The target was a PCI domain-containing protein from the flowering plants (Mesangiospermae), and the sequence used may represent just one domain of it. Its binding site was mostly helical, with some neighbouring strand, and offered a mixture of charged and hydrophobic side chains.

Here is the target: MILKYLIPVKLSLGILPKTCLLEKYNLLEYNDVVKALKGGDLRLLRHALQEHEDQFLRSGVYLVLEKLELQVYQRLVKKIYFIQKQKDPSKAHQLKLEVIVKALKWLEMDMDLDEVECIMTILIYKNLVKGYFAHKSKVVVLSKQDPFPKLNGKPVNS

And here is the starting design, a minibinder of 94 residues: GRDYRGLSTDEMIELHRRGSAAFRRAVRQSLANLRRLLREVRRQIRELGRRDPERKAELRRLARKMKWQIEFQEIMHELPAFMRANYGDDLDED

Predicted complex (target, then binder):
């Protein structure tokens, strides 16, 4: 069945299948993956991938699904940005990497500063974040215009 | 492992100042080492199967760190200009 290989590709483009499609074709292994993307839930995404690991490895889609974490990181950073903007609109575009580290630790996603820097660099490279590093200060300076662009010009259904 | 981190951003900036050939050589060597270590960690995960879930979780965390570091260094290796365009001097934060 081609649909089980098409779903991961569509997910990587930000296109989420309807629940009824997954039920109709008995593709329930994707249920929690979709739920995690909708909710921005990194722990659920990792749990879903681990629960169905052998199945996803056999079908050759595991690595594609694993990269979906980047979409979740984008949403988390976007949420952190809006919280900072409510507190201090004049400096919200200067997002300290330490703030991201602390937020991830609070969510029990233990990541150090180097790891966060790598992920933010990847997000900028993939155009999921518009910005640049003030490297000595360990700050990402976000673009004031559309700092979290949508995938391929299409809306991410979040 | 002990070498999972690879090159830091600071180290890459310093190597870039020394010349693009030295930078590319250092990044290429770091990537080769990380890829070798990642294959070894993944082998150990497979060998554990359902045994020792705490050790398996630890190895999975390590593999995840190495995967992100590899992708980061692949970007820097292919696009040295990306470093110039996207890593700037500090901004005044006062």
């Amino acid at each position: 069945m081609i649909l089980k290989y098409l779903i991961p590709v569509k997910l990587s483009l930000g296109i989420l299948p309807k629940t009824c499609l997954l039920e109709k074709y008995n593709l329930l292994e994707y249920n929690d993956v979709v739920k995690a993307l909708k909710g921005g839930d990194l722990r659920l995404l990792r749990h879903a991938l681990q629960e169905h690991e052998d199945q996803f490895l056999r079908s050759g889609v595991y690595l594609v699904l694993e990269k979906l974490e980047l979409q979740v990181y984008q949403r988390l950073v976007k949420k952190i940005y809006f919280i900072q903007k409510q507190k201090d609109p004049s400096k919200a575009h200067q997002l300290k990497l330490e703030v991201i580290v602390k937020a991830l630790k609070w969510l029990e996603m233990d990541m150090d500063l180097d790891e966060v820097e790598c992920i933010m660099t990847i997000l900028i490279y993939k155009n999921l974040v518009k910005g640049y590093f003030a490297h000595k200060s360990k700050v990402v300076v976000l673009s004031k215009q559309d700092p979290f662009p949508k995938l391929n010009g299409k809306p991410v259904n979040s | 492992g002990r070498d999972y981190r690879g090159l830091s951003t600071d180290e890459m900036i310093e190597l870039h100042r020394r010349g693009s050939a030295a930078f590319r050589r250092a990044v290429r060597q770091s990537l080769a080492n990380l890829r070798r270590l990642l294959r070894e960690v993944r082998r150990q995960i497979r060998e554990l199967g359902r045994r020792d879930p705490e050790r398996k979780a630890e190895l999975r965390r390590l593999a995840r760190k190495m995967k992100w570091q590899i992708e980061f260094q692949e970007i820097m290796h292919e696009l040295p200009a990306f470093m110039r365009a996207n890593y700037g001097d500090d901004l005044d934060e006062d």

Every structure and every effect on binding that I describe was predicted by computation, and none was measured.

At the start, the binder's third helix lay across the target's Cys118, Ile119, Thr121, Ile122 and Tyr125. Its fourth helix reached the target's Ile124 and the strand carrying Phe133, while its first helix met the target's Glu117 and His135. All mutations were in the binder, and each variant was made from and compared with the best design so far, which I will call the parent.

## Variant 1: positions 75 and 87

We begin with Ile75→Phe + Tyr87→Ile, for which predicted binding was far weaker. In the parent, Ile75 rested against the target's Ile122 and Tyr125. Tyr87, on the fourth helix, hydrogen-bonded to the target's Thr121 and lay against Phe133 and His135.

The variant could not be placed on the target with confidence, so there were no new contacts to inspect. Phenylalanine may have crowded position 75, or the loss of tyrosine's ring and hydroxyl may have loosened position 87. The parent stayed.

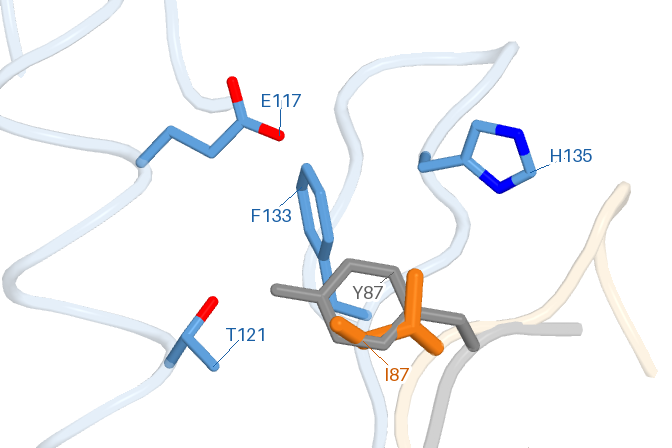
Tyr87→Ile near the target's Glu117, Thr121, Phe133 and His135, with the old side chain in gray, the new one in orange and target residues in blue. Only one of the repeated predictions is pictured each time, with dashes for its possible hydrogen bonds; a bond that most other predictions lack is treated as absent in the text.

## Variant 2: position 72

With Phe72→Ile, the modelled interaction got weaker. Both side chains touched the target's Cys118 and Thr121 from the third helix, and the binder's Arg5 even gained a salt bridge to the target's Asp112, so the contacts did not explain the decline. One possibility is that isoleucine, which branches right beside the backbone, sat awkwardly in this helix. The mutation was dropped.

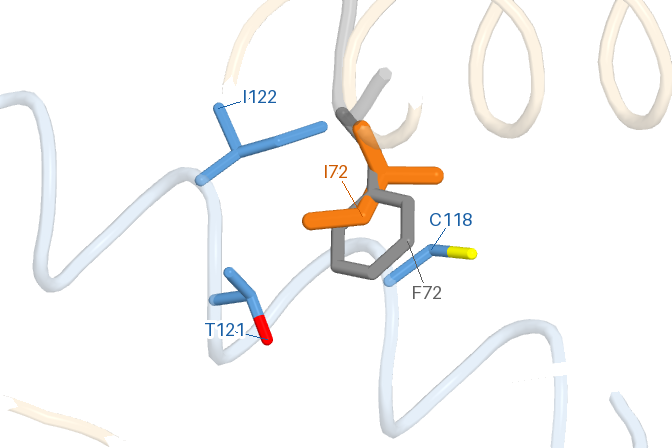
Phe72→Ile beside the target's Cys118, Thr121 and Ile122.

## Variant 3: positions 82 and 92

Phe82→Leu + Asp92→Thr was predicted to be damaging. From the fourth helix, Phe82 had spanned the target's Thr121, Ile124 and Tyr125, whereas leucine reached only Tyr125. Position 92 had no lasting contact with the target in either form. Nearby, the binder's Gly88 lost its backbone hydrogen bond to the target's Phe133.

The reduced coverage at 82 was the natural suspect, although this pair alone could not establish that. Neither mutation was kept.

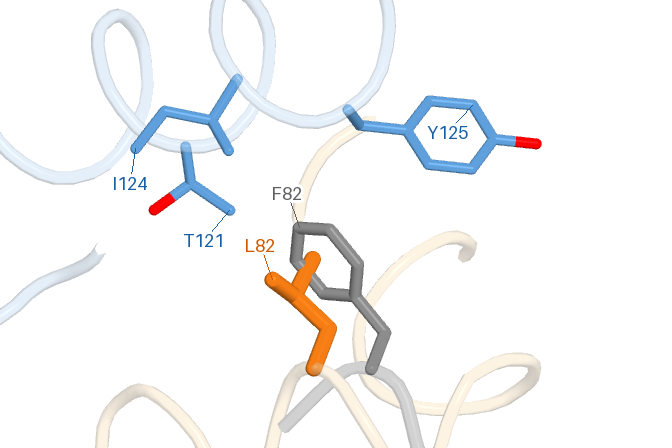
Phe82→Leu with the target's Thr121, Ile124 and Tyr125.

## Variant 4: position 71

Next came Glu71→Gln, which was predicted to bind more weakly. This is an informative swap, because it removes a charge while nearly preserving shape. Glutamine still touched the target's Ile122, but the salt bridges that glutamate had made from the third helix to the target's Lys67 and Lys126 were gone.

I infer that the negative charge mattered beside those lysines, and that new contacts made by the binder's Lys67 and Trp68 did not compensate. Glu71 stayed.

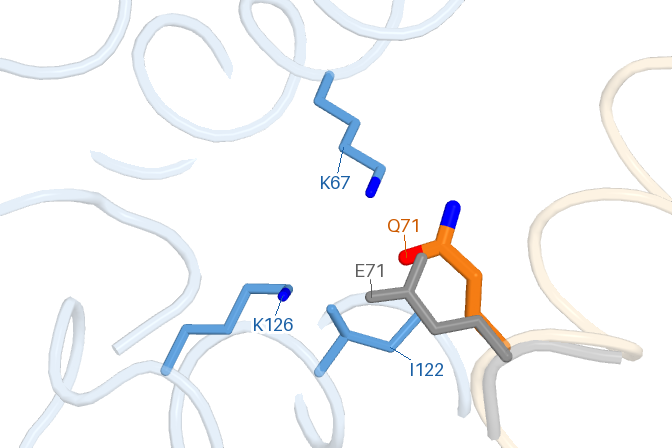
Glu71→Gln among the target's Lys67, Ile122 and Lys126.

## Variant 5: positions 9 and 79

For Thr9→Val + Leu79→Ser, predicted binding was stronger. On the first helix, valine gave up threonine's hydrogen bond to the target's Glu117 but stayed against both Glu117 and His135. In the loop after the third helix, serine replaced leucine's nonpolar contact with the target's Tyr125 by a hydrogen bond.

Other contacts shifted too. The binder's Tyr87 now hydrogen-bonded to the target's Glu117, and the binder's Asp90 to the backbone of the target's His135, while the binder's Lys65 moved its salt bridge from the target's Asp112 to Glu115. Tyr87 may have taken over the threonine's role, but neither mutation could be credited separately. This variant became the parent.

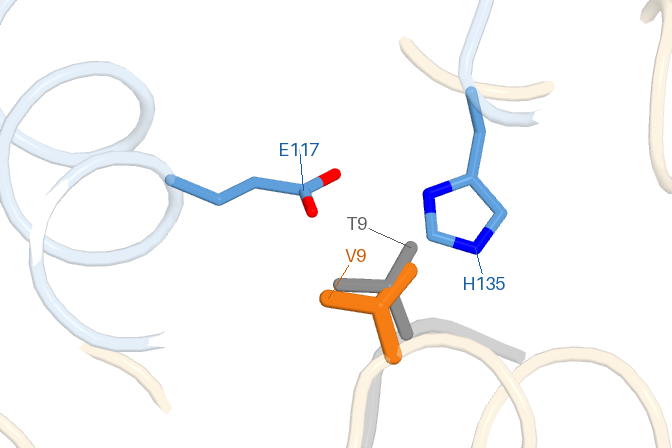
Thr9→Val next to the target's Glu117 and His135.

## Variant 6: position 67

Lys67→Arg was predicted to be tolerated, with essentially no change in binding. In this parent the binder's lysine, on the third helix, leaned on the target's Glu66. Arginine kept that contact and added a salt bridge. Ion pairs at a protein surface compete with water, which may be why this one brought no clear benefit. The parent kept its lysine.

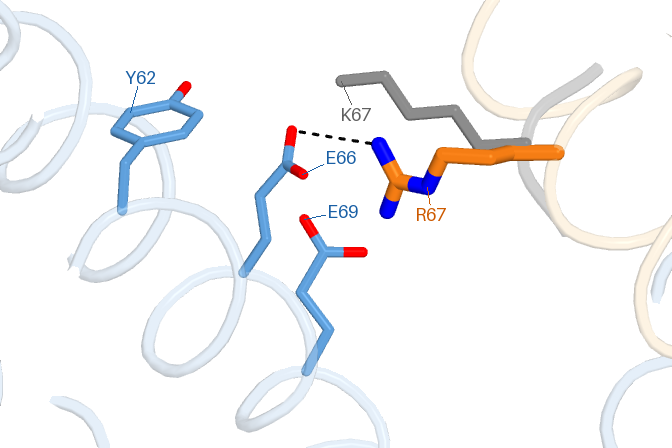
The binder's Lys67→Arg near the target's Tyr62, Glu66 and Glu69.

## Variant 7: position 72

The mutation Phe72→Ala was predicted to be advantageous. Despite its size, alanine still touched the target's Cys118 and Thr121. On the first helix, the binder's Val9 gained a backbone hydrogen bond to the target's Asp114, and the binder's Asp10 formed a salt bridge with the target's Lys138 while also approaching the like-charged Glu117. The binder's Ser79 lost its hydrogen bond to the target's Tyr125.

Size alone could not be the explanation, since isoleucine is also smaller than phenylalanine and had fared worse. My reading is that a compact, unbranched side chain that favors helices let the two proteins settle together more comfortably. Ala72 joined Val9 and Ser79 in the new parent.

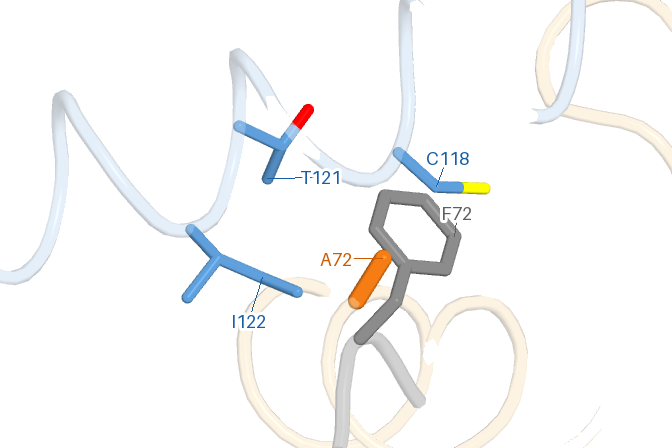
Phe72→Ala facing the target's Cys118, Thr121 and Ile122.

## Variant 8: positions 61 and 68

After Arg61→Pro + Trp68→Phe, the modelled interaction was about as strong as before. Both positions lay in the third helix, and 61 had no persistent target contact either way. Trp68 had covered the target's Glu69, Leu70, Tyr73, Glu115, Ile119 and Ile122; phenylalanine let go of Glu69 and Leu70 but held the rest.

The smaller ring may have preserved the essential hydrophobic contact, perhaps helped by the binder's Arg64, which now touched the target's Met111 and paired with Glu115. With no gain, the parent was unchanged.

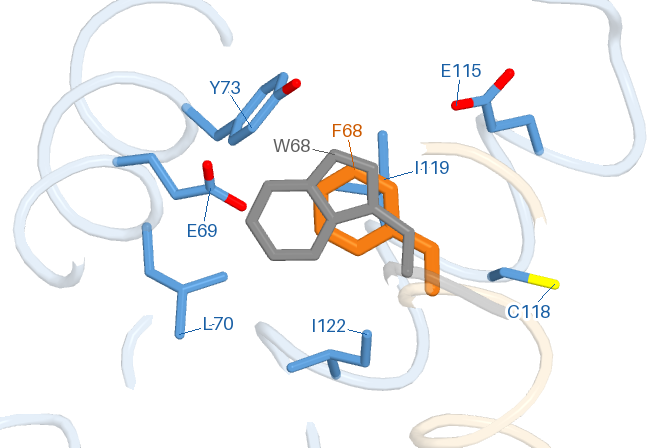
Trp68→Phe amid the target's Glu69, Leu70, Tyr73, Glu115, Ile119 and Ile122.

## Variant 9: position 75

Ile75→Lys was predicted to be severely damaging. Isoleucine had nestled against the target's Ile122 and Tyr125, and with lysine no reliable binding arrangement emerged. The likely trouble was a charge pushed into a hydrophobic contact, and a positive one close to the target's Lys126.

Together with the earlier variant containing Phe75, this suggested a position particular about its side chain, although only lysine was tested alone. Ile75 was retained.

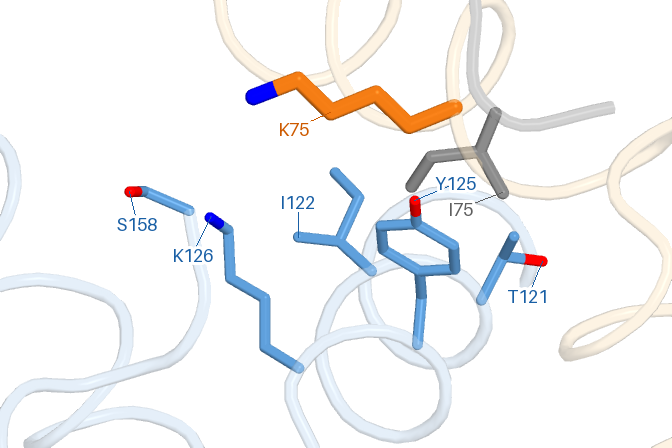
Ile75→Lys, with the variant laid onto the parent's pose, near the target's Thr121, Ile122, Tyr125 and Lys126.

## Variant 10: positions 65 and 71

Lys65→Glu + Glu71→Arg reversed two charges on the third helix, and predicted binding was weaker. Lys65 had formed a salt bridge with the target's Asp112; glutamate lost it and sat near the equally negative Glu115. At 71, arginine still touched the target's Ile122 but could not pair with Lys126.

Both reversals ran against the local charge of the target, so either could have contributed. The pair was discarded.

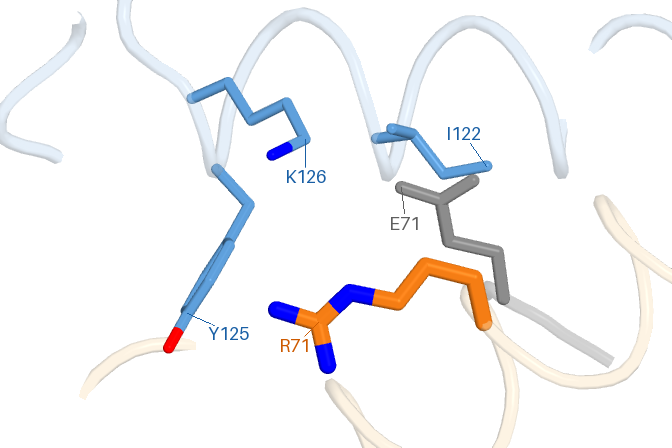
Glu71→Arg beside the target's Ile122, Tyr125 and Lys126.

## Variant 11: positions 69 and 72

With Gln69→Glu + Ala72→Val, the modelled interaction got much weaker. Gln69, on the third helix, had only grazed the target's Asp114 and Cys118, and glutamate grazed just Cys118. Valine kept alanine's contacts and added the target's Ile122. Elsewhere, the binder's Val9 and Tyr87 lost their hydrogen bonds to the target's Asp114 and Glu117, respectively.

Valine branches beside the backbone as isoleucine does, and may have disturbed the fit. The new negative charge near an acidic stretch of the target was an equally plausible cause. Neither went forward.

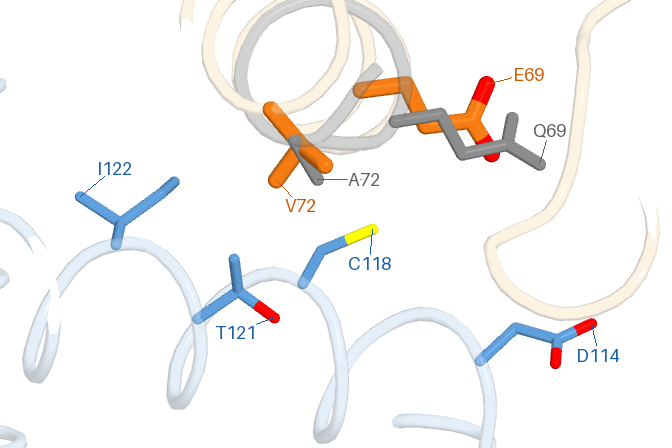
Gln69→Glu + Ala72→Val with the target's Asp114, Cys118, Thr121 and Ile122.

## Variant 12: positions 10 and 86

Asp10→Glu + Asn86→Leu left predicted binding about the same. The longer acid at 10 kept the hydrogen bond to the target's His135 and the salt bridge to Lys138, and no longer sat close to Glu117. Leucine at 86 exchanged contact with the target's Tyr132 for Thr121, Ile124 and Phe133. Its backbone hydrogen bond to Phe133 survived, as such a bond needs no particular side chain.

These apparent gains may have been offset by the binder's Val9 losing its hold on the target's Asp114 and Glu117. The parent stayed.

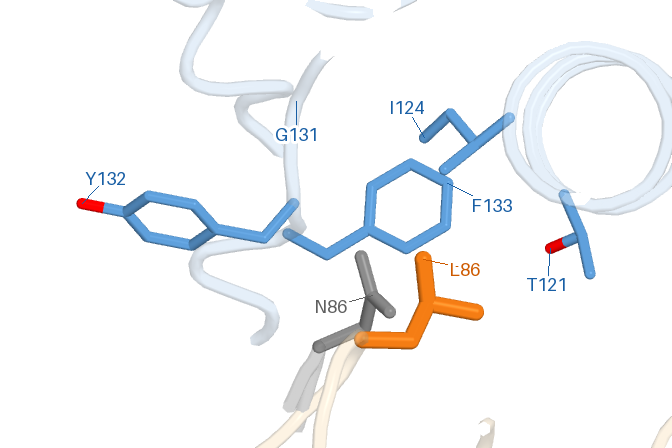
Asn86→Leu near the target's Thr121, Ile124, Gly131, Tyr132 and Phe133.

## Variant 13: positions 71 and 76

The variant carrying Glu71→Ser + Met76→Leu was predicted to bind more weakly. Serine remained in touch with the target's Ile122 but made no salt bridge to Lys126. Further along the third helix, methionine had reached the target's Thr121, and the shorter leucine found no stable partner.

The result fitted the earlier losses of charge at 71, though position 76 may have shared the cost. Both mutations were set aside.

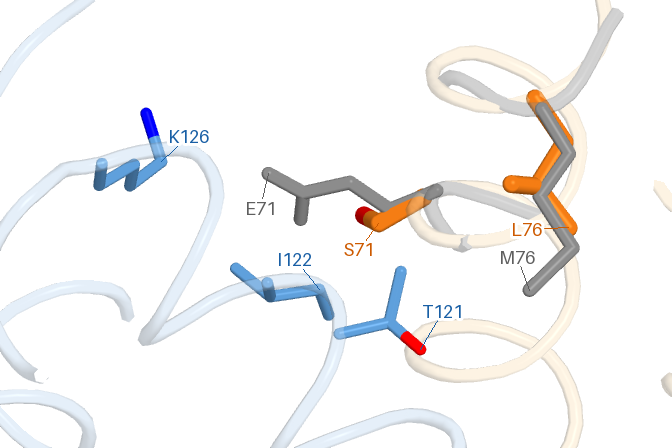
Glu71→Ser + Met76→Leu with the target's Thr121, Ile122 and Lys126.

## Variant 14: positions 9 and 72

For Val9→His + Ala72→Leu, the modelled interaction got weaker. Histidine kept neither valine's contact with the target's Glu117 nor its backbone hydrogen bond to Asp114, and the binder's neighbouring Asp10 lost its hydrogen bond to the target's His135. Leucine, like alanine, touched the target's Cys118 and Thr121.

A larger residue at either position could have eased the first helix away from the target. The parent was kept.

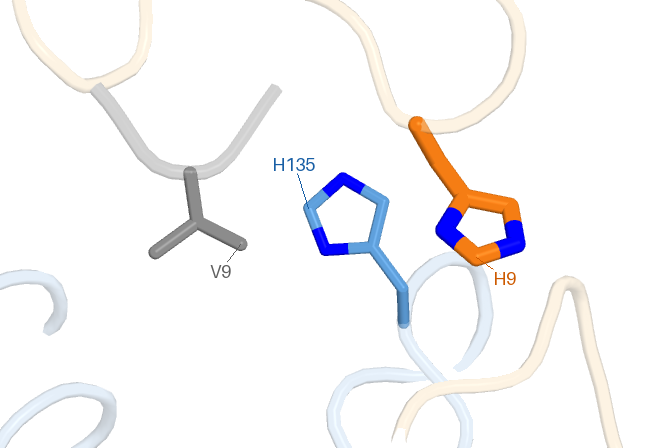
Val9→His near the target's His135, with the old binder laid onto the new pose.

## Variant 15: position 82

Phe82→Leu, this time alone, was predicted to be damaging. Once again leucine held on to the target's Tyr125 but lost Thr121 and Ile124, and some of the first helix's polar contacts went too. This supported the earlier suspicion that the broad aromatic ring covered this patch in a way leucine could not. Phe82 stayed.

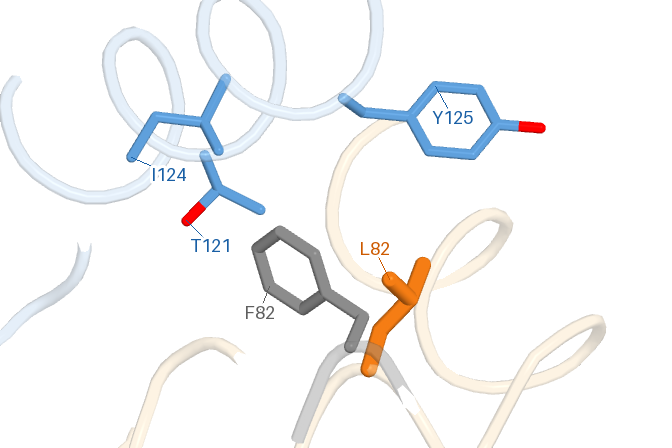
Phe82→Leu alongside the target's Thr121, Ile124 and Tyr125.

## The overall best design

The best design was variant 7, carrying Thr9→Val + Phe72→Ala + Leu79→Ser. It was predicted to bind much more tightly than the starting design, and its interface was modelled with confidence.

Here is its sequence: GRDYRGLSVDEMIELHRRGSAAFRRAVRQSLANLRRLLREVRRQIRELGRRDPERKAELRRLARKMKWQIEAQEIMHESPAFMRANYGDDLDED

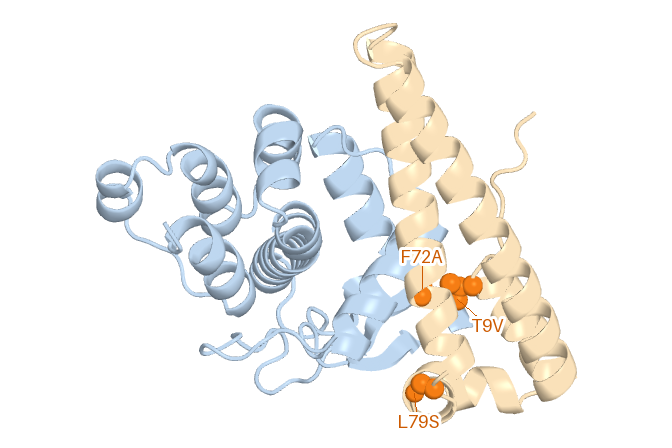
The whole final complex, with the target in pale blue, the binder in pale orange and the side chains that differ from the start as orange spheres.

So what did this target want from a binder? The predictions favored hydrophobic side chains of the right shape along the target's helix from Cys118 to Tyr125. On the binder, that meant isoleucine at 75, phenylalanine at 82 and an aromatic ring at 68, where tryptophan and phenylalanine both appeared workable. At 72 they favored alanine, and no larger residue tried there matched it.

Around that core, they favored a negative charge at binder position 71, facing the target's Lys126. With less certainty, because the mutations came in pairs, they supported a positive charge at 65 near the target's Asp112 and Glu115, valine at 9 together with serine at 79, and keeping Met76 and Tyr87. An acid at binder position 10 and the backbone at 86 tied the model to the target's His135, Lys138 and Phe133.

The changes to avoid, by these predictions, were lysine at 75, loss of the charge at 71, leucine in place of the ring at 82, and probably side chains branched beside the backbone at 72.